Nanobody changes against a YlxR family protein, mutant by mutant

The target is a YlxR family protein from Tissierellia bacterium.

Target sequence: MKTRKTPLRKCVGCGEHKDKRELIRVVRSKEGQISIDPTGKLNGRGAYLCNTIACLDKAIKEKSLQRSFKSMINQETIDELRRNMEK

Starting nanobody: QVQLVESGGGLVQAGGSLRLSCAASGAISSVKAFTWFRQAPGKEREFVAAVIWSTGSTTYLPSVKGRFTISRDNAKNTVYLQMSSLKPEDTAVYYCGGSKSLNVGSEEDADYWGQGTQVTVSS

The predicted pose of the binder on its target:
């Protein structure tokens, strides 16, 4: 049984600070690949999101995800991320 | 409480295949992700694969990607690990983990564990 507090992270979509355990990490690798990282161990630029399409779409619309990655995100990648989010 | 029961381990020749199963029961609605970890003798427990229950999204240890497939059967509350092209270095006890967290890369992230199933790959 674990009783330790987990750190808070900000969802780059809705802007709320939440327990890291309730968020997903999305990472841009040095090679430029963008993927979901449930391990937290993939190297690259990371950002946290609520696991919902609404927060992903907001992060893309307001460019907060692109700013975290210091990169544009092509539509194919956006479509792939959306397929891995809860409605 | 959540109970996890692994099955499907055994002895197999290199290049062979095995399918592990992890049957979940109890208060499983709180579990957000299921994982497979493995532990070889004298080594730390190592992440192998994860599936996020609500979306089916999967992630793999790089050395097993392309050879192992994690999957779920929502109707049976069962998670599978299909292992193919097995190598002697895959020899380990394989553990199913269940987590209330979407971040599951460390053994400390699992809230529930099974007792493990032995996989032995001979050369």
């Amino acid at each position: 049984m674990k009783t330790r507090k987990t750190p808070l992270r900000k969802c780059v979509g809705c802007g709320e600070h939440k327990d890291k355990r309730e968020l997903i990490r999305v990472v841009r690798s040095k090679e430029g690949q963008i993927s979901i990282d449930p391990t937290g161990k993939l190297n690259g630029r990371g950002a946290y999101l609520c696991n919902t399409i609404a927060c992903l779409d907001k992060a893309i619309k307001e460019k907060s995800l692109q700013r975290s990655f210091k990169s544009m995100i092509n539509q194919e990648t956006i479509d792939e991320l959306r397929r891995n989010m809860e409605k | 409480q959540v109970q996890l029961v692994e099955s499907g381990g055994g002895l197999v020749q290199a290049g062979g295949s095995l399918r592990l199963s992890c049957a979940a029961s109890g208060a499983i609605s709180s579990v957000k992700a299921f994982t497979w970890f493995r532990q070889a003798p004298g080594k730390e427990r190592e992440f192998v694969a994860a599936v996020i229950w609500s979306t089916g999204s999967t992630t793999y240890l790089p050395s097993v990607k392309g050879r192992f497939t994690i999957s779920r059967d929502n109707a049976k509350n069962t998670v599978y690990l299909q292992m193919s092209s097995l190598k002697p270095e895959d020899t380990a006890v394989y553990y199913c983990g269940g987590s209330k967290s979407l971040n599951v890369g460390s053994e400390e992230d699992a809230d529930y564990w099974g007792q493990g199933t032995q996989v032995t790959v001979s050369s």

Everything said here about structure and binding is the output of computation; none of it has been measured.

1. The first mutant carries one change, S54E. S54 (counting straight along the chain) sits in the binder's CDR2, where it packs against the target's E86 and hydrogen-bonds to it. The mutant is predicted to bind more weakly than the starting design, which stays the running best. The model doesn't settle on a trustworthy placement for E54, so there are no new contacts to read. A plausible reason is charge: E54 brings a second negative group up to E86, and nothing else has changed to offset that.

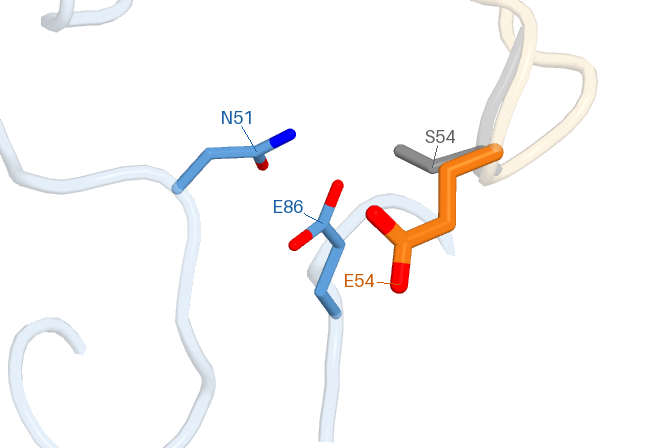
S54E laid onto the earlier design's pose, with the old side chain gray, the new one orange, and target residues N51 and E86 blue. Each close-up shows one of several predicted models, with close polar atoms joined by dashes; only those that persist from model to model count as bonds in the text.

2. The next mutant has L102W, in CDR3. L102 packs on the target's L23, I24 and N51, and its backbone pairs with that of R21 through a hydrogen bond. Predicted binding is again weaker, and the starting design remains the running best. W102 gets no reliable pose here. Tryptophan is much bulkier than leucine, so it may not fit this site while the rest of the binder stays as it is.

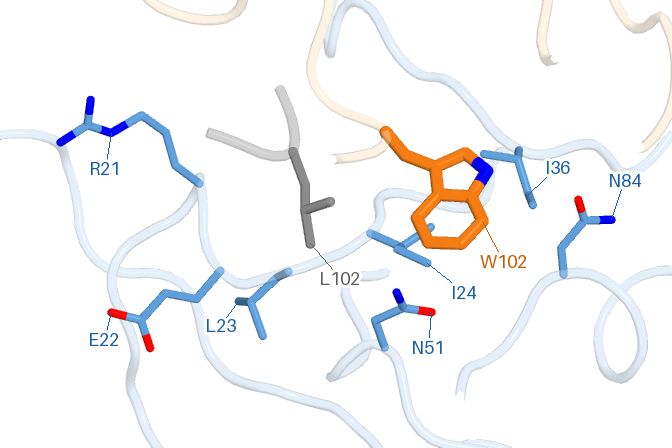
L102W, with target residues R21, E22, L23, I24, I36, N51 and N84.

3. This mutant combines three changes: S54E again, S57L and S106Y. S57, in CDR2, hydrogen-bonds to the target's N84, while S106, in CDR3, makes only slight contact with K41. The trio is predicted to bind more tightly than the starting design, so all three changes are carried forward. E54 now packs on E86, L57 on I36 and P38, and Y106 on K41. Nearby, S101 gains a hydrogen bond to R21 and V104 packs on T39, but L102 loses its backbone pairing with R21 and its packing on L23, and N103 loses its hydrogen bond to the backbone of K20. Greasy L57 probably suits I36 and P38 better than serine would, though this mutant alone can't divide the credit.

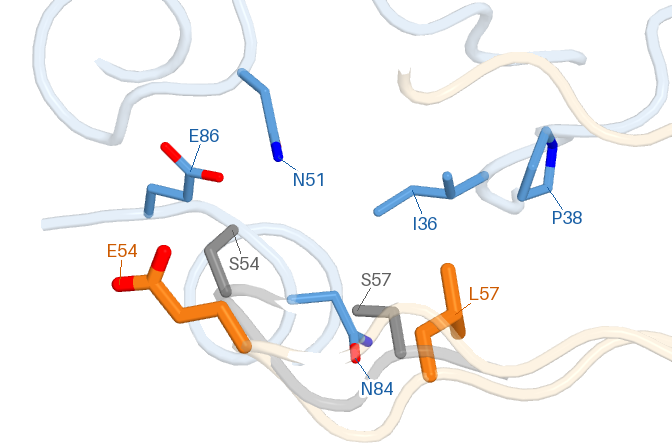
S57L and S54E, with target residues I36, P38, N51, N84 and E86.

4. Two changes come next, L57M in CDR2 and D111E in CDR3. L57 packs on I36 and P38; D111 forms a salt bridge with the target's R21. The pair is predicted to bind far more weakly, and the running best stands. Neither new residue has a dependable placement. Both swaps are conservative, one keeping a greasy side chain and the other a negative charge, so the contacts don't explain so large a drop or say which change causes it.

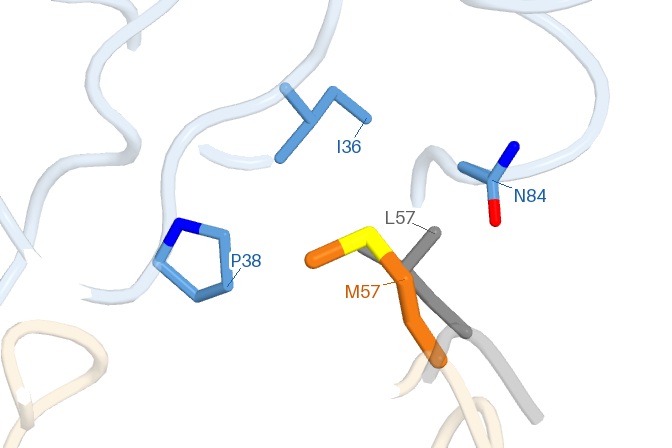
L57M, with target residues I36, P38 and N84.

5. L57S, on its own, puts serine back at position 57 while keeping E54 and Y106. It replaces the side chain that packs on I36 and P38. The predicted loss of binding is large, and L57 stays. No confident contacts can be listed for S57. Serine is small and polar, so it likely can't replace leucine's greasy contact. This also isolates L57: in the company of E54 and Y106, the design depends on it.

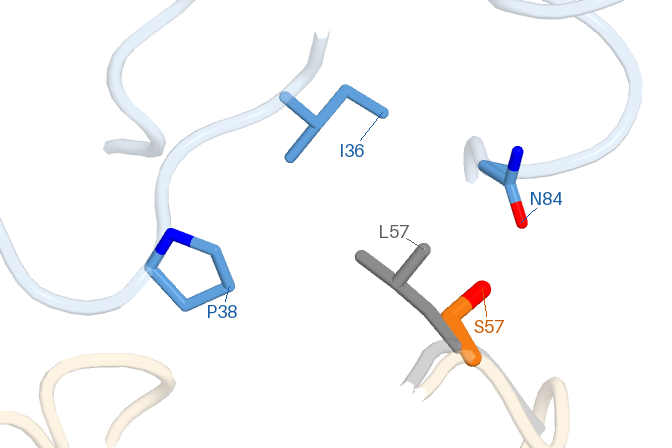
L57S laid onto the earlier design's pose, with target residues I36, P38 and N84.

6. The next mutant pairs L57I with Y106M. L57 still packs on I36 and P38, and Y106 lies against the target's K41. Together they are predicted to bind much more weakly than the running best, which is kept. The model is unsure where either new side chain goes. Isoleucine is as greasy as leucine but branches closer to the backbone, so shape may matter at 57; the loss of the tyrosine ring could equally contribute.

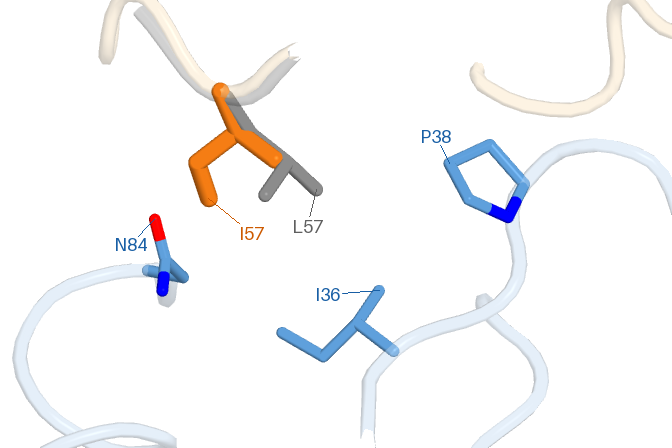
L57I laid onto the earlier design's pose, with target residues I36, P38 and N84.

7. Now S101T joins L102W, the tryptophan from the second mutant, in neighboring CDR3 positions. S101 packs on R21 and hydrogen-bonds to it; L102 packs on I24 and N51. This time predicted binding is stronger, and both changes enter the running best. W102 packs on N51, N84, M85 and E86, while T101 has only a faint contact with R21. The binder's K32 gains a salt bridge with E86, N103 gains a hydrogen bond to the backbone of L23, and E54 no longer packs on E86. The broad aromatic surface of W102 probably helps by covering more of the target, but the role of S101T isn't separated out.

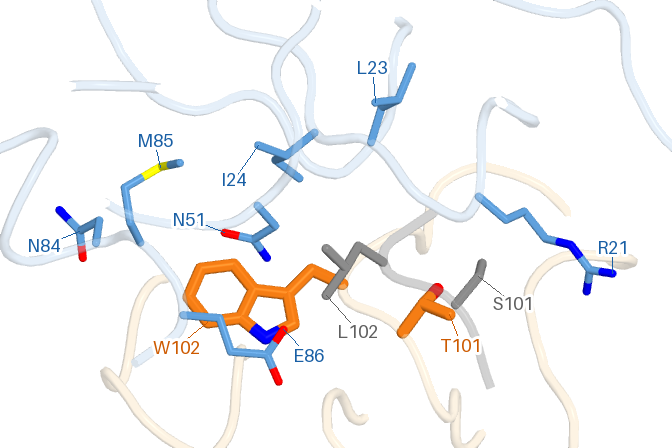
L102W and S101T, with target residues R21, L23, I24, N51, N84, M85 and E86.

8. L57V is a single change at the CDR2 position that packs on I36 and P38. It is predicted to bind far more weakly, so leucine is retained. V57 has no well-defined pose. Valine is greasy but shorter than leucine, and may not reach far enough to fill the same space.

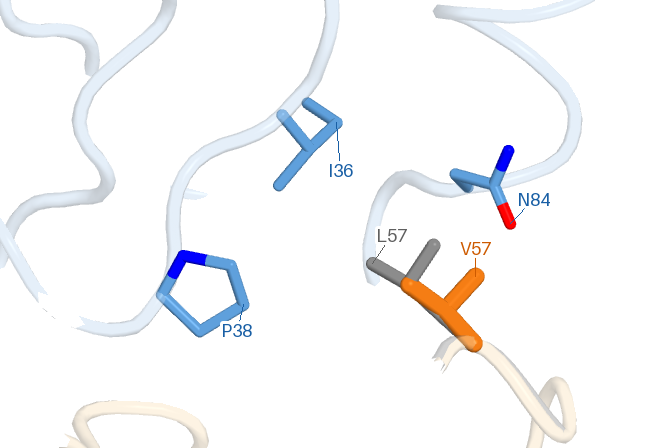
L57V laid onto the earlier design's pose, with target residues I36, P38 and N84.

9. Three changes arrive together: L57R and T59S in CDR2, and D109Y in CDR3. L57 packs on I36 and P38, T59 packs on T39, and D109 only grazes K20 and R21. Predicted binding falls sharply, and none of the three is kept. All three new residues lack a credible placement. Arginine's charge is a poor match for the greasy contact L57 makes, which may account for part of the loss; the shares of the other two are unknown.

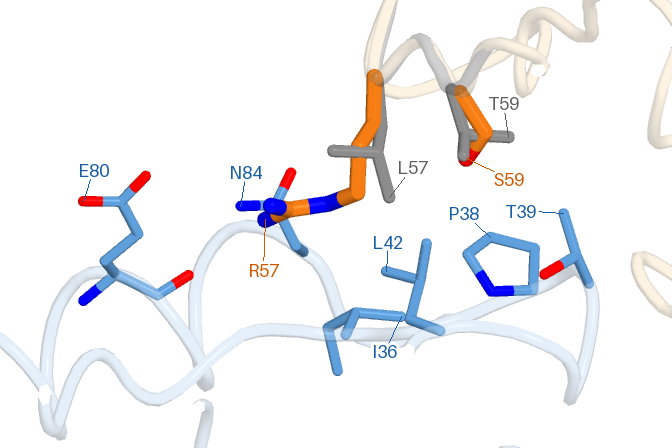
L57R and T59S laid onto the earlier design's pose, with target residues I36, P38, T39, L42, E80 and N84.

10. L57S returns, now with W102L and Y106E. L57 packs on I36 and P38, W102 on N51, N84, M85 and E86, and Y106 on K41. The mutant is predicted to bind much more weakly, leaving the running best unchanged. No pose is firm enough to show new contacts. L57S was already costly by itself in an earlier background, so it is a likely contributor, but the effects of W102L and Y106E can't be read from this mutant.

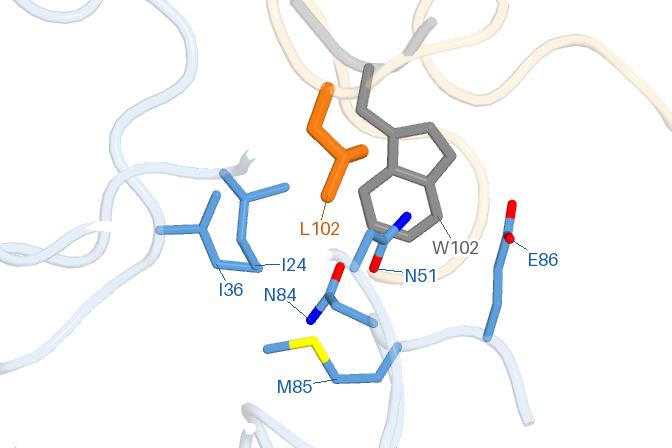
W102L, with target residues I24, I36, N51, N84, M85 and E86.

11. T59F changes a CDR2 residue that packs on the target's T39. This single change brings a large predicted gain in binding, and F59 joins the running best. F59 packs on both P38 and T39. Around it, W102 adds packing on I36, while L57 gives up its contact with P38. Phenylalanine offers a larger, greasier surface than threonine, which probably suits P38.

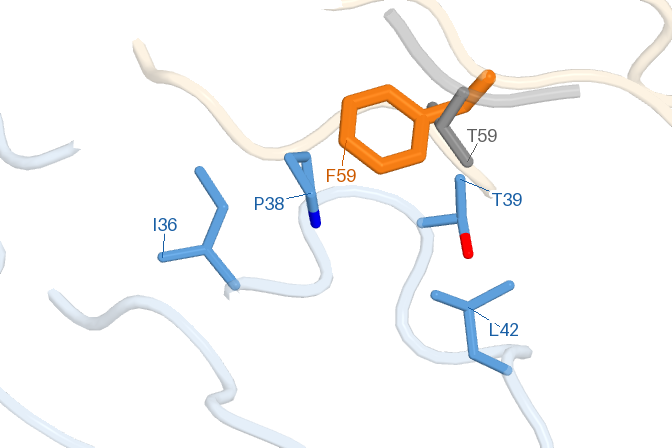
T59F, with target residues I36, P38, T39 and L42.

12. K100R swaps one positive residue for another in CDR3, where K100 scarcely meets R21. Predicted binding is about the same, and K100 is kept. R100 makes no lasting contact with the target. With the charge preserved and so little contact to begin with, a neutral result is unsurprising.

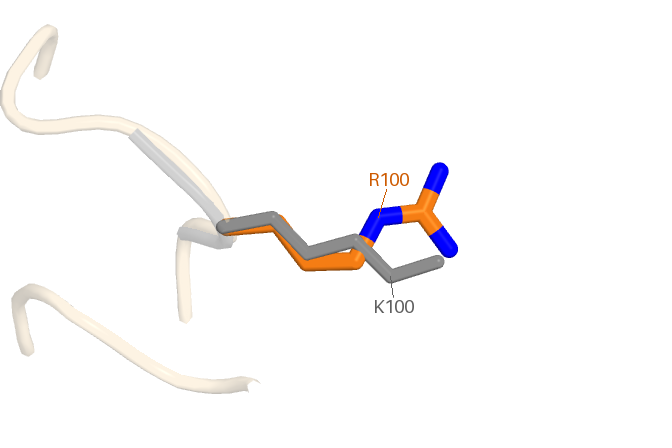
K100R, with no target residue close enough to be drawn.

13. L57F tests an aromatic ring in CDR2, where L57 now packs on I36 and N84. The mutant is predicted to bind far more weakly than the running best, so L57 stays. F57 still packs on N84 but not on I36. W102 loses its packing on M85, and E54 loses its hydrogen bond to the backbone of K87, while N103 gains one to the backbone of K20. The larger ring probably doesn't fit the space that leucine fills.

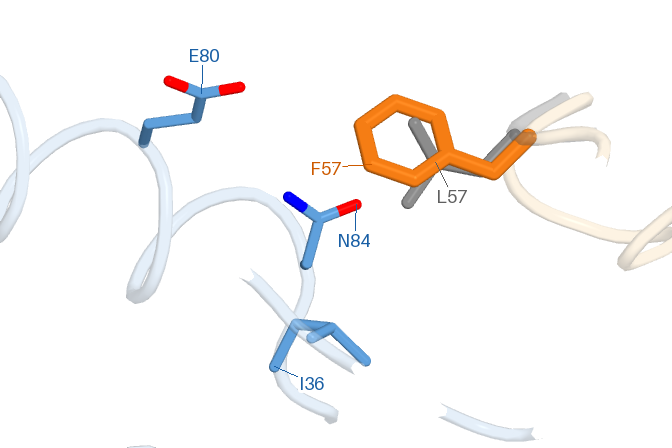
L57F, with target residues I36, E80 and N84.

14. T101E puts a negative charge in CDR3, where T101 has only slight contact with R21. Predicted binding is much weaker, and T101 is retained. E101 has no reliable pose. Opposite charges might be expected to attract here, so the contacts leave this result unexplained.

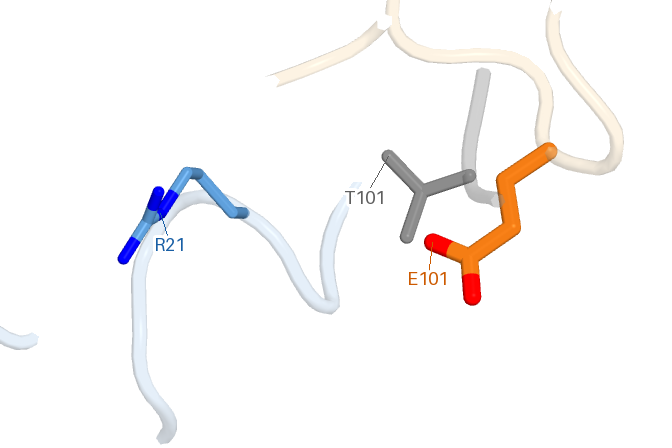
T101E, with target residue R21.

15. W102Y and Y106R are tried together in CDR3. W102 packs on I36, N51, N84, M85 and E86; Y106 packs on K41. The double mutant is predicted to bind far more weakly, and both original residues stay. Neither replacement is placed with confidence. Y102 is aromatic but smaller than tryptophan, and R106 brings a positive charge toward K41; either could hurt, and they aren't tested apart.

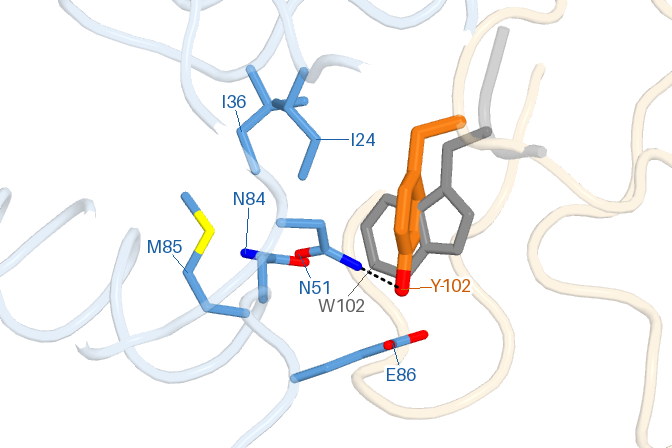
W102Y, with target residues I24, I36, N51, N84, M85 and E86.

16. N103S and V104P alter adjacent CDR3 positions. N103 hydrogen-bonds to the backbone of R21 and L23, while V104 packs on P38 and T39 and shares a backbone-to-backbone hydrogen bond with P38. The pair suffers a large predicted loss, and neither change is adopted. The new side chains have no settled positions. Proline lacks a backbone N–H, so it may disrupt the pairing at 104, though N103S could also be responsible.

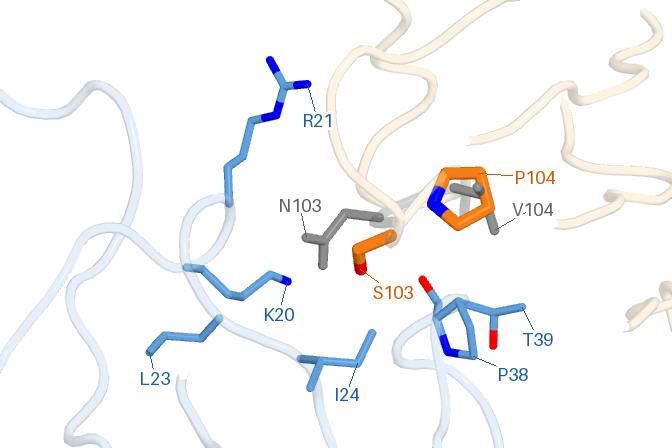
N103S and V104P laid onto the earlier design's pose, with target residues K20, R21, L23, I24, P38 and T39.

17. L57K replaces the leucine that packs on I36 and N84 with a long, charged side chain. It is predicted to bind far more weakly, and the running best holds. K57 barely meets N84. W102 loses its packing on I36, E54 loses its hydrogen bond to the backbone of K87 and its proximity to E86, and D109 gains a salt bridge with K20. That new salt bridge evidently doesn't compensate; a charged lysine is likely a poor partner for greasy I36.

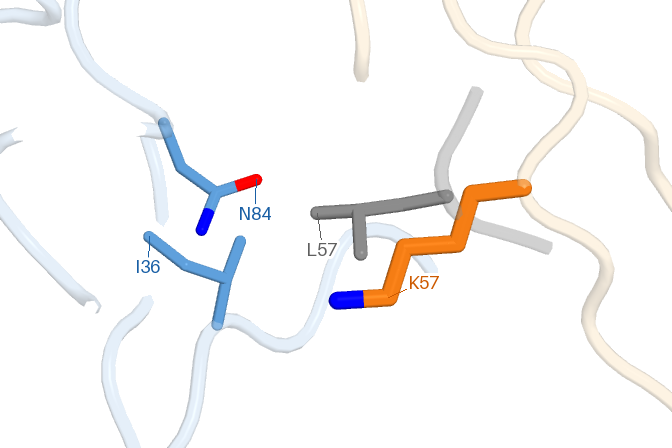
L57K, with target residues I36 and N84.

18. This mutant joins K32R in CDR1 to Y106D and D109Q in CDR3. K32 forms a salt bridge with E86, Y106 packs on K41, and D109 hydrogen-bonds to R21 through its backbone. Together the changes are predicted to weaken binding greatly, and all three are dropped. None of the new residues has a trustworthy pose. Y106D removes an aromatic surface, which may matter, but the contributions can't be separated.

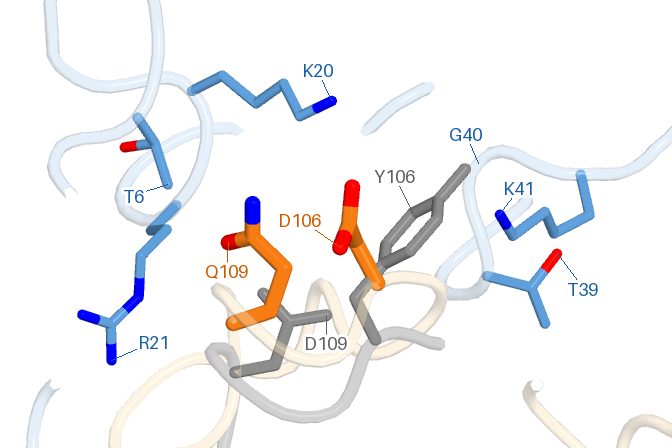
Y106D and D109Q, with target residues T6, K20, R21, T39, G40 and K41.

19. G105Y, Y106E and D111K all fall in CDR3. G105 makes a backbone hydrogen bond to K41, Y106 packs on K41, and D111 forms a salt bridge with R21. The trio is predicted to bind far more weakly, so the running best is unchanged. Again, no new contacts can be trusted. D111K would set positive against positive at R21, a likely penalty, but the other two changes may contribute.

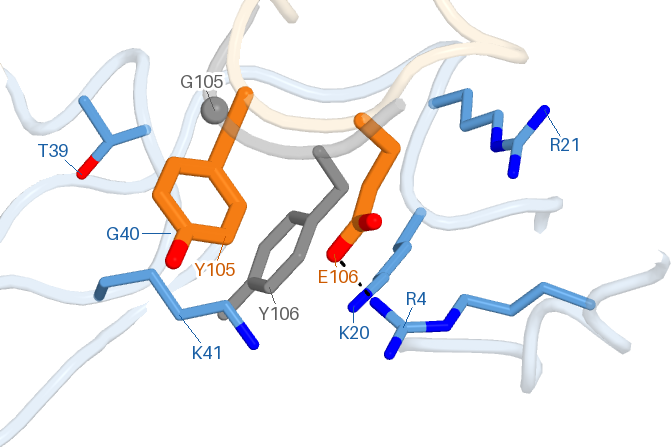
G105Y and Y106E, with target residues R4, K20, R21, T39, G40 and K41.

The best design overall is therefore the mutant from paragraph 11, carrying S54E, S57L, T59F, S101T, L102W and S106Y. It is predicted to bind far more tightly than the starting nanobody, with a confident modelled interface. Whether it really binds is unknown.

Final nanobody: QVQLVESGGGLVQAGGSLRLSCAASGAISSVKAFTWFRQAPGKEREFVAAVIWETGLTFYLPSVKGRFTISRDNAKNTVYLQMSSLKPEDTAVYYCGGSKTWNVGYEEDADYWGQGTQVTVSS

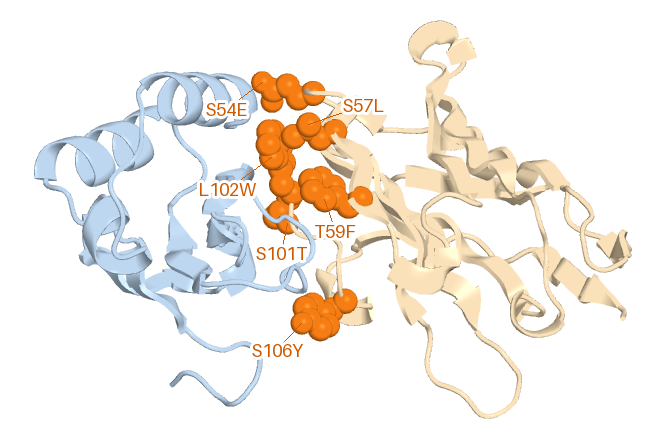
The whole final complex, with the target pale blue, the binder pale orange, and the side chains that differ from the start as orange spheres.

What does this target want from a binder? The predictions favor a greasy center with polar and charged contacts around it. Position 57 gives the clearest lesson: leucine, against I36 and N84, is preferred over every alternative tried. Serine, valine, phenylalanine and lysine each fail alone, while methionine, isoleucine and arginine fail only in combinations. Being greasy is not enough there; size and shape seem to count too. At 59, phenylalanine against P38 and T39 is clearly favored over threonine.

At 102, a large aromatic suits the surface formed by I36, N51, N84, M85 and E86, but its surroundings matter: tryptophan is unfavorable in the starting design and appears in a better one only alongside S101T and the earlier changes. Tyrosine at 106 packs on K41, and every replacement fails, though always with other changes present. At 101, threonine is acceptable and glutamate is best avoided.

Around this center, the model keeps K32 paired with E86, D111 paired with R21, and N103 and V104 bonded to the target's backbone. Changes at these positions accompany large losses, but never alone, so keeping them is a cautious choice rather than a proven need. E54 is tolerated in the final design despite lying near E86, yet it is unfavorable as a lone change to the start. Position 100 appears free to hold either lysine or arginine.